Client: Which surface of the target, a DUF4140 domain-containing protein from Actinomycetes, does this antibody Fv cover?

The target sequence is: MNARRHRPALGIVELAVDPSDVDRETYPVRMRLTRPLTPYEVDGLAVSEPGLRSEGDAIVLPHARLDDVAREVDQWTARLERVQARAHELEGETWMADERRLAEQGRHGSHLRSQQVDDRGLH

The starting Fv is: VH: QVQLQESGPGLVKPSETLSLTCTVSGFSLSFYFWHWVRQAPGKGLEWLGVIFSSGKTYYNTPFTSRLTISVDTSKNQFSLKLSSVTAADTAVYYCAREDRAGIVHWGQGTLVTVSS VL: EIVLTQSPDFQSVTPKEKVTITCRASQSVSTNLHWYQQKPDQSPKLLIKHASTLVSGIPSRFSGSGSGTDFTLTINSLEAEDAATYYCQQESNNPNTFGQGTKLEIK

Here is the predicted structure of the unmutated complex.
Amino acid sequence: MNARRHRPALGIVELAVDPSDVDRETYPVRMRLTRPLTPYEVDGLAVSEPGLRSEGDAIVLPHARLDDVAREVDQWTARLERVQARAHELEGETWMADERRLAEQGRHGSHLRSQQVDDRGLH
Amino acid sequence: QVQLQESGPGLVKPSETLSLTCTVSGFSLSFYFWHWVRQAPGKGLEWLGVIFSSGKTYYNTPFTSRLTISVDTSKNQFSLKLSSVTAADTAVYYCAREDRAGIVHWGQGTLVTVSS
Amino acid sequence: EIVLTQSPDFQSVTPKEKVTITCRASQSVSTNLHWYQQKPDQSPKLLIKHASTLVSGIPSRFSGSGSGTDFTLTINSLEAEDAATYYCQQESNNPNTFGQGTKLEIK
């Protein structure tokens, strides 16, 4: 597949909290997304937002307040769009590197089979 | 080797449009994120905006009505247009590339003076 | 807009000493904070990304720490070539913003 294809835009479709938690000073706030995160997006989010938990089509802010998160939804959307863009670029680099490696193995098959493959793969 | 080079007029009259082009060599504009940053003489860095390889743009708030960042993939160039300039827009303008996080490659910068 | 306030604005330092520069954000940026070095008449150079990740090719005497609102750049054994202005930058929110800069000079 062409690694330059764009996935549907990552966005926030709802915020949810457990009603039994709302009397606390802070509590988990769940942001349900327009789609599940890809593995590259999960990794990128963990780097930029290490306190978050990703759960399929949602992310959880474990120590937040609903009104604060609701006020910042546009910024959260922008952060997720940046995570998506970075993951898309990394995914494209990985596909291009793999394609070059397979093409080189085809042209250099006997030589490459006689050597330990260098760490040329994922970038 | 990735190289970025700003080009454009060094002198622009007040109320006119500042127009700069960044020519990129050694790397395709089909990847990564492309920034404009400026620095007034003796002052700090000011972020102007970014264009992603997808064409999506983000601009600094004071410039949203005056600033356009665009890309020409056939020439491997991206551009800045800042309309209605005043003396406050006098600065060194940098084009720059972000790969995944942080701005890694910078042009040498070009001074643009806004003066009558 | 997220304001980044660096401290100190200026510091005169002796080679071999440990230097600490701080950056305080007006609201949380998580770990989306980067550090740059700019020498006179040169373009900025990325040193640290995501608060603490050293960029390839940058000397190990540079390190970064912090998350949320309080961040620190440390130079553990200052070299004369480290005389420069240092900037922090956040990418958590649009617009992205830079700190006002910290100028280091050699005594």
């Amino acid at each position: 597949m062409n690694a330059r294809r764009h996935r549907p835009a990552l966005g926030i479709v709802e915020l949810a909290v457990d009603p039994s938690d709302v009397d606390r000073e802070t509590y988990p706030v769940r942001m349900r997304l327009t789609r599940p995160l890809t593995p590259y997006e999960v990794d990128g989010l963990a780097v930029s937002e290490p306190g978050l938990r990703s759960e399929g089509d949602a992310i959880v802010l474990p120590h937040a307040r609903l009104d604060d998160v609701a006020r910042e939804v546009d910024q959260w959307t922008a952060r997720l769009e940046r995570v998506q863009a970075r993951a898309h670029e990394l995914e494209g680099e990985t596909w291009m590197a793999d394609e070059r490696r397979l093409a080189e193995q085809g042209r250099h098959g006997s030589h490459l089979r006689s050597q330990q493959v260098d760490d040329r793969g994922l970038h | 080797q990735v190289q970025l080079q700003e080009s454009g007029p060094g002198l622009v009259k007040p109320s006119e449009t500042l127009s700069l082009t960044c020519t990129v060599s050694g790397f395709s504009l089909s990847f990564y994120f492309w920034h404009w940053v400026r620095q007034a003489p003796g002052k700090g860095l000011e972020w102007l905006g970014v264009i992603f390889s997808s064409g999506k743009t983000y601009y600094n708030t004071p410039f949203t009505s005056r600033l356009t960042i665009s890309v020409d993939t056939s020439k491997n160039q991206f551009s800045l247009k800042l309309s209605s300039v005043t003396a406050a827009d006098t600065a060194v303008y940098y084009c720059a590339r972000e790969d995944r996080a942080g701005i890694v490659h910078w042009g040498q910068g070009t001074l643009v003076t806004v003066s009558s | 807009e997220i304001v980044l306030t660096q401290s100190p604005d200026f510091q005169s330092v002796t080679p071999k000493e440990k230097v600490t520069i701080t950056c305080r954000a007006s609201q949380s940026v998580s770990t989306n904070l980067h550090w740059y070095q700019q020498k006179p008449d040169q373009s900025p150079k990325l040193l640290i990304k995501h608060a603490s990740t050293l960029v390839s090719g940058i000397p190990s005497r540079f390190s970064g720490s912090g998350s949320g609102t309080d961040f620190t750049l440390t130079i553990n054994s200052l070299e004369a070539e480290d005389a420069a202005t240092y900037y922090c930058q956040q990418e958590s929110n649009n617009p992205n913003t830079f700190g006002q800069g910290t100028k280091l000079e050699i005594k």

Consultant: Mainly a charged helical stretch from Gln75 to Glu93, plus a patch at Val47, Ser48 and Glu49. Heavy-chain Glu98 and light-chain Glu91 form salt bridges with target Arg82 and Arg86, while heavy-chain Arg100 pairs with target Glu93. Heavy-chain aromatics lie along the helix, and the light chain reaches the patch. Numbering is sequential along each chain, not by an antibody scheme. Every structure and binding outcome here comes from computation rather than experiment.

Client: How does heavy-chain Tyr32Gly compare with the start?

Consultant: It ranks about the same, so the start remains the incumbent, our best design so far. Tyrosine hydrogen-bonds to target Glu89 through its backbone and also bonds to Glu93, whereas glycine only grazes Glu89. Heavy-chain Phe31, Phe33 and Phe52 gain packing, which may compensate.

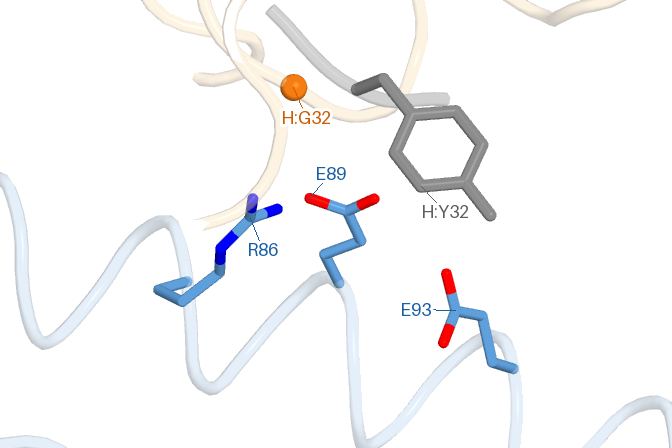
Heavy-chain Tyr32Gly beside target Arg86, Glu89 and Glu93, with the old side chain gray, the new orange and the target's residues blue. These views use one predicted model apiece and draw its polar contacts as dashes; only those that persist from model to model count as bonds in the text.

Client: What about heavy-chain Glu98Trp/light-chain Ser30Leu?

Consultant: That variant ranks far lower. The mutations remove the acid that pairs with target Arg82 and Arg86 and the serine that bonds to the backbone of target Ser48. Lost charge pairing is a plausible cause, but the variant cannot be placed reliably, and neither mutation is isolated.

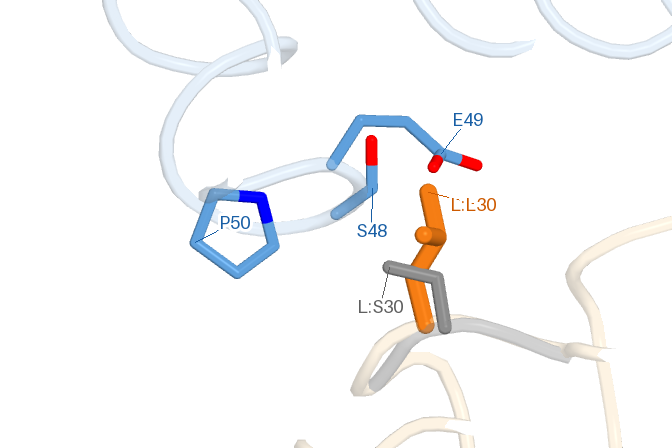
Light-chain Ser30Leu, laid onto the incumbent's pose, near target Ser48, Glu49 and Pro50.

Client: And heavy-chain Asp99Tyr?

Consultant: It is a better predicted binder and becomes the incumbent. Aspartate has no steady partner on the target, while tyrosine hydrogen-bonds to Glu93. A longer, neutral hydrogen-bond donor probably suits this acidic end of the helix better than another negative charge.

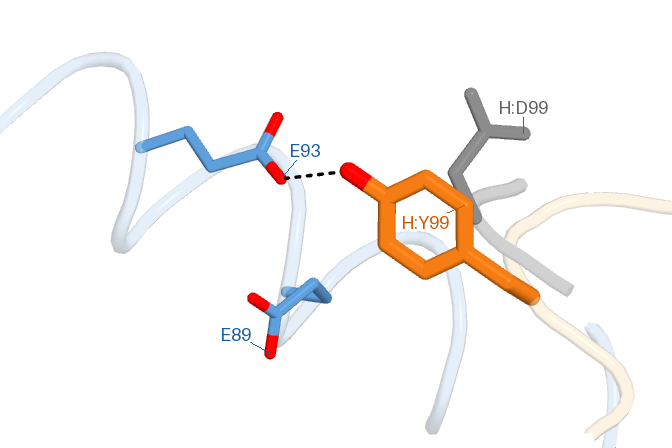
Heavy-chain Asp99Tyr with target Glu89 and Glu93.

Client: What comes of heavy-chain Trp34Ala/light-chain Thr31Tyr?

Consultant: The ranking is essentially unchanged, and neither is kept. Heavy-chain position 34 makes no steady target contact either way. Light-chain position 31 trades a hydrogen bond to the backbone of target Val47 for packing against Pro50, possibly an even exchange.

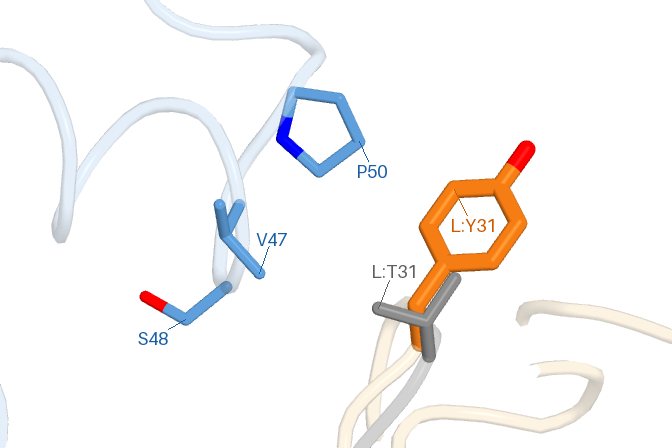
Light-chain Thr31Tyr beside target Val47, Ser48 and Pro50.

Client: How does heavy-chain Phe52Gly fare?

Consultant: It ranks about level with the incumbent, which stays. The ring rests against target Ala78, Glu81 and Arg82; glycine scarcely reaches Glu81. New polar contacts may offset that loss, as heavy-chain Ser54 bonds to target Glu81 and heavy-chain Arg97 pairs with target Glu89.

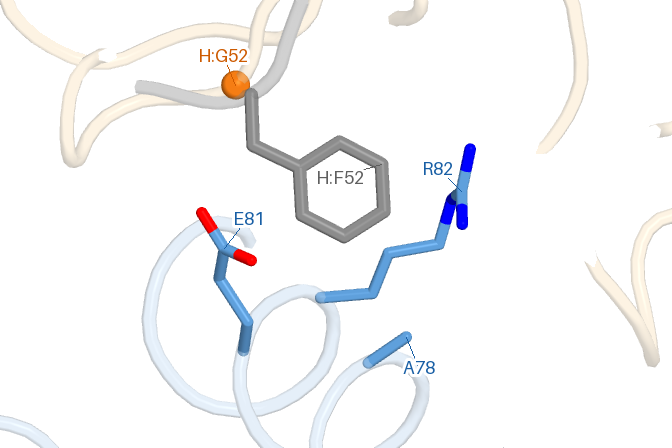
Heavy-chain Phe52Gly with target Ala78, Glu81 and Arg82.

Client: What about heavy-chain Tyr32Phe/Ala101Tyr?

Consultant: This is a poorer predicted binder. Phe32 keeps the packing against target Glu89 and adds Glu93, and Tyr101 lies against target Val47 and Arg86, where alanine only brushes Arg86. The pose shifts and heavy-chain Phe33 leaves target Arg82, but the contacts do not clearly explain the drop.

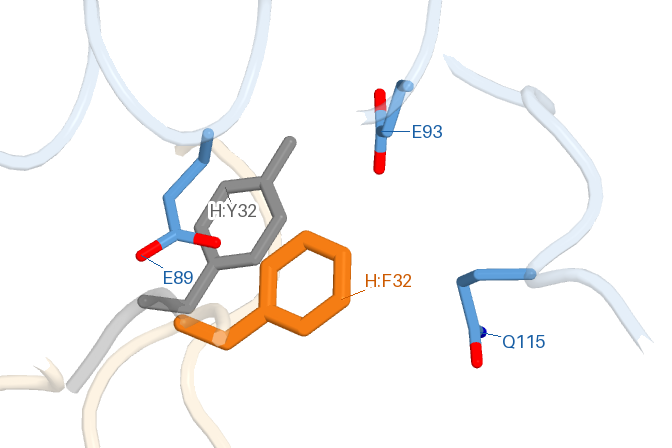
Heavy-chain Tyr32Phe near target Glu89 and Glu93, with the old binder laid onto the new pose.

Client: And heavy-chain Phe33Lys/light-chain Asn96Asp?

Consultant: The pair ranks far lower. In the incumbent, Phe33 covers target Arg82 and Ala85, and Asn96 just reaches Arg82. The variant has no dependable pose, so repulsion between the lysine and the target's arginines is only a possibility.

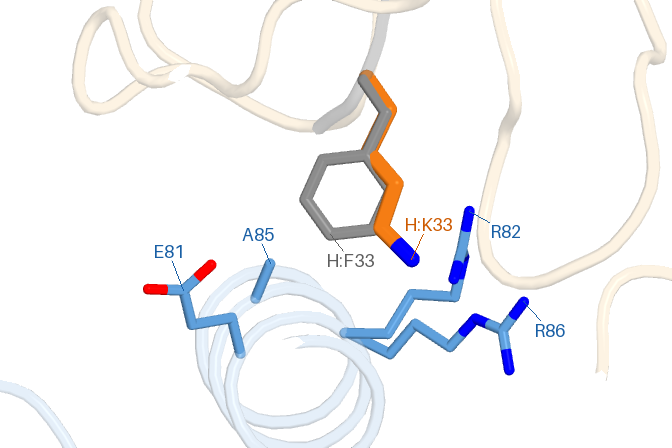
Heavy-chain Phe33Lys, laid onto the incumbent's pose, near target Arg82, Ala85 and Arg86.

Client: What does heavy-chain Arg100Glu do?

Consultant: It makes a far poorer predicted binder. Arginine forms a salt bridge with target Glu93 and uses its backbone to bond to Arg86. Glutamate holds neither contact, and the pose shifts. This position appears to need a positive charge facing target Glu93.

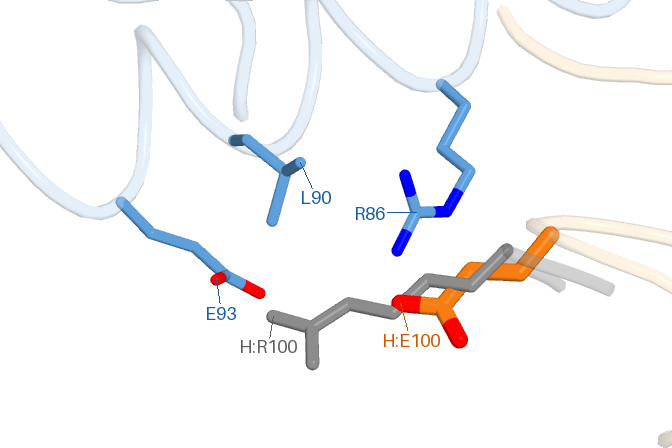
Heavy-chain Arg100Glu with target Arg86, Leu90 and Glu93.

Client: How about heavy-chain Phe33Leu/light-chain Asn96Phe?

Consultant: This variant ranks higher, and both mutations join the incumbent. Leu33 keeps contact with target Ala85 but gives up Arg82, against which Phe96 now packs. An aromatic face suits arginine's flat, charged end, so the chains may share this surface better, though neither mutation can take the credit alone.

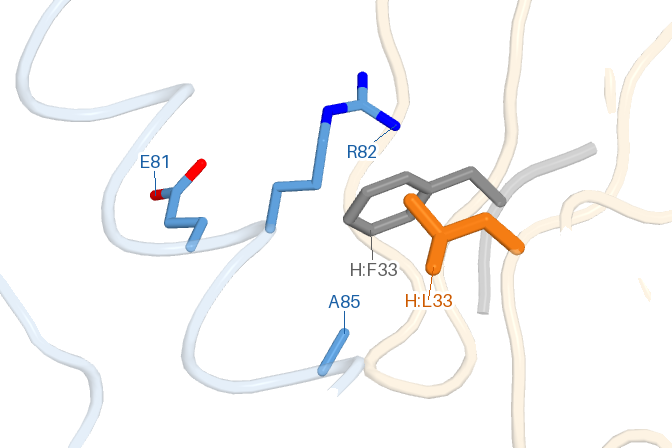
Heavy-chain Phe33Leu beside target Glu81, Arg82 and Ala85.

Client: Where does light-chain Glu91Asp rank?

Consultant: Lower than the incumbent. Glutamate pairs with target Arg86; aspartate pairs with both Arg82 and Arg86, in a shifted pose. The added contacts do not explain the result, although the shorter side chain may draw the Fv into a less favorable position.

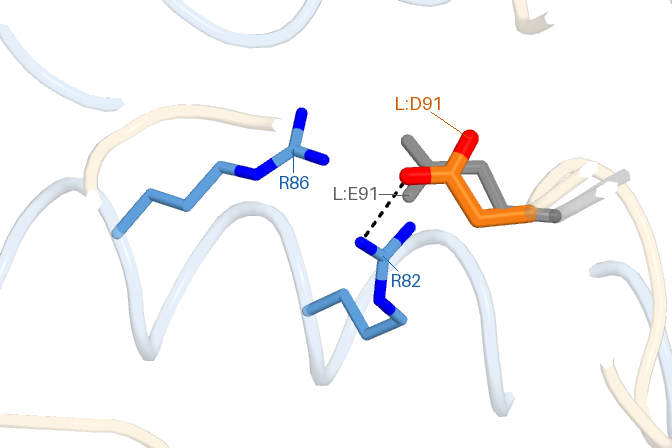
Light-chain Glu91Asp with target Arg82 and Arg86.

Client: And heavy-chain Arg100Glu/light-chain Ser92Asn?

Consultant: Together they give a poorer predicted binder. Both positions keep their backbone hydrogen bonds, but Glu100 loses the salt bridge to target Glu93, and Asn92 lacks serine's side-chain bond to target Arg79. Either loss may contribute.

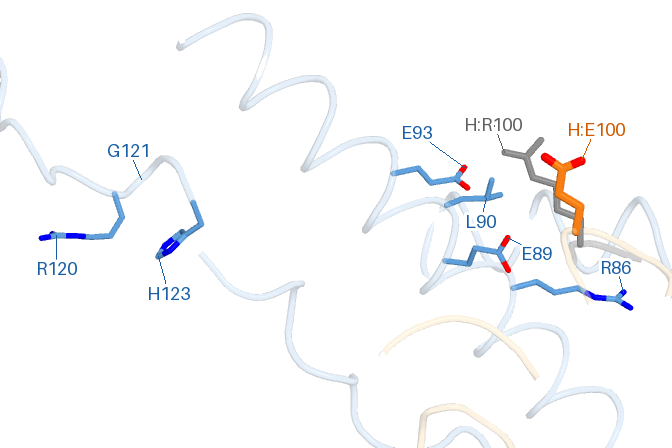
Heavy-chain Arg100Glu near target Arg86, Glu89, Leu90 and Glu93.

Client: What happens with heavy-chain Leu33Asp/light-chain Phe96Asp?

Consultant: It ranks far lower. Asp33 retains little of leucine's contact with target Ala85, and Asp96 replaces ring packing against target Arg82 with a salt bridge. The pose shifts, and heavy-chain Arg100 loses its bridge to target Glu93. Nonpolar packing seems to matter more here than another charge pair.

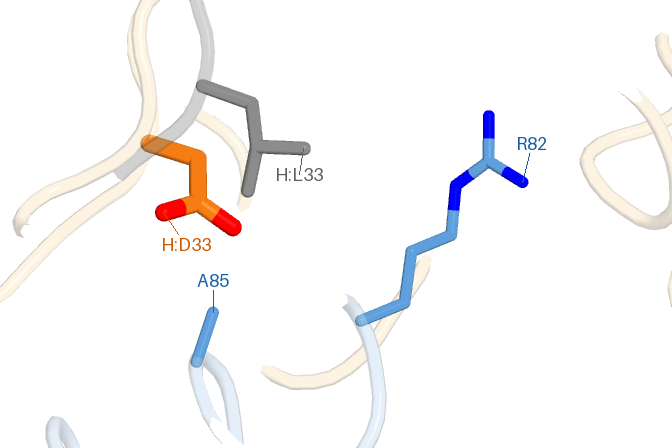
Heavy-chain Leu33Asp beside target Arg82 and Ala85.

Client: What about light-chain Asn32His/Glu91Trp?

Consultant: That combination ranks lower. His32 keeps the bond to the backbone of target Ser48 and adds one to Glu49. Trp91 settles against target Ser48, giving up the salt bridge to Arg86, and the pose shifts. Heavy-chain Arg100 also loses its bond to target Arg86, so the cost may center on that residue.

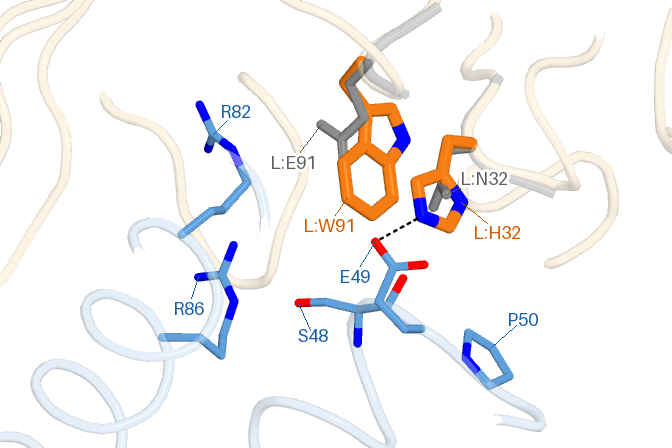
Light-chain Asn32His/Glu91Trp with target Ser48, Glu49, Arg82 and Arg86.

Client: How does heavy-chain Arg100Glu/light-chain Asn93Leu compare?

Consultant: It is a far poorer predicted binder. Glu100 puts a negative charge near target Glu93, probably turning attraction into repulsion. Leu93 still lies against target Gln75 but cannot make asparagine's hydrogen bond to Arg79.

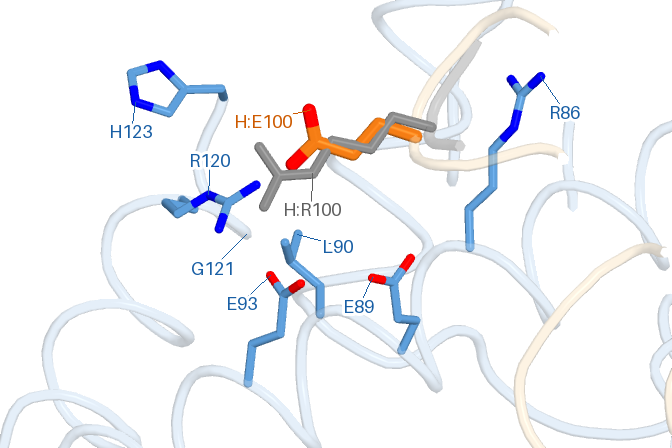
Heavy-chain Arg100Glu shown with target Arg86, Glu89 and Glu93.

Client: And heavy-chain Tyr32Gly/light-chain Asn32Arg?

Consultant: This one ranks higher and becomes the incumbent. The heavy-chain tyrosine has no steady target contact by now; glycine skims target Glu89, and heavy-chain Phe27 gains packing against target Glu93. Light-chain Arg32 trades asparagine's bond to target Ser48 for a salt bridge with Glu49, and packs against target Arg79 despite their like charges. Tyr32Gly alone changes little in the starting design, which points toward the arginine, but the different background leaves that uncertain.

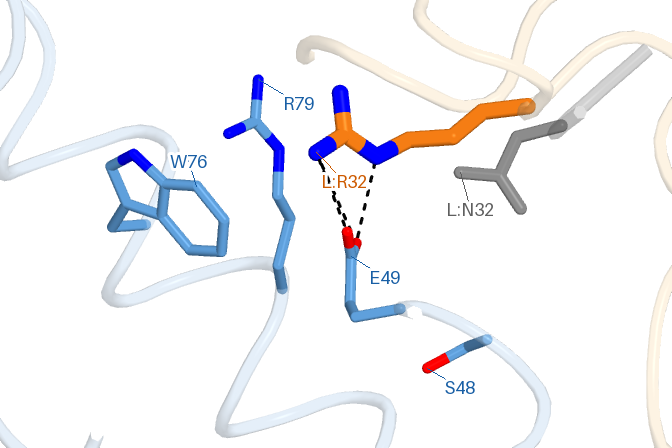
Light-chain Asn32Arg beside target Ser48, Glu49, Trp76 and Arg79.

Client: Which design is best overall?

Consultant: That incumbent, with heavy-chain Tyr32Gly/Phe33Leu/Asp99Tyr and light-chain Asn32Arg/Asn96Phe. It is a far better predicted binder than the start, with a confidently modelled interface.

Its sequence is: VH: QVQLQESGPGLVKPSETLSLTCTVSGFSLSFGLWHWVRQAPGKGLEWLGVIFSSGKTYYNTPFTSRLTISVDTSKNQFSLKLSSVTAADTAVYYCAREYRAGIVHWGQGTLVTVSS VL: EIVLTQSPDFQSVTPKEKVTITCRASQSVSTRLHWYQQKPDQSPKLLIKHASTLVSGIPSRFSGSGSGTDFTLTINSLEAEDAATYYCQQESNNPFTFGQGTKLEIK

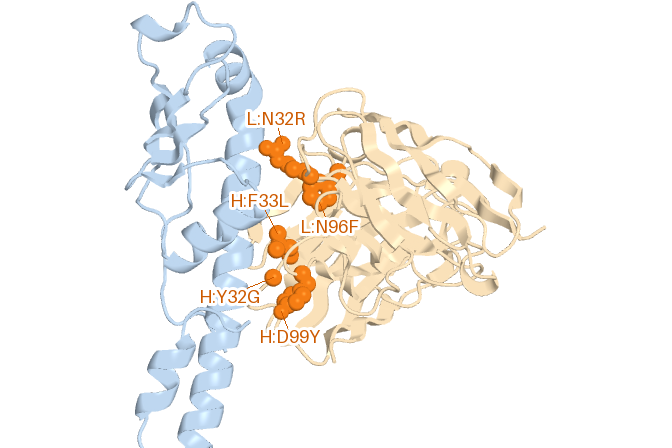
The whole final complex, with the target pale blue, the binder pale orange and side chains that differ from the start as orange spheres.

Client: What does this target want from a binder?

Consultant: The predictions favor matched charges along the helix. Glutamates at heavy-chain 98 and light-chain 91 meet the basic patch of target Arg82 and Arg86. Heavy-chain Arg97, Tyr99 and Arg100 meet the acidic patch of target Glu89 and Glu93.

They also favor nonpolar packing, with leucine at heavy-chain 33 against target Ala85 and phenylalanine at light-chain 96 against target Arg82. Small polar light-chain Ser92 and Asn93 hydrogen-bond to target Arg79, and light-chain Arg32 pairs with target Glu49. The rings at heavy-chain 32 and 52 appear dispensable.

The predictions disfavor an acid at heavy-chain 100 and a shorter acid at light-chain 91. Judging only from paired mutations, they also argue against charges at heavy-chain 33 and light-chain 96, and against tryptophan in place of either salt-bridging glutamate.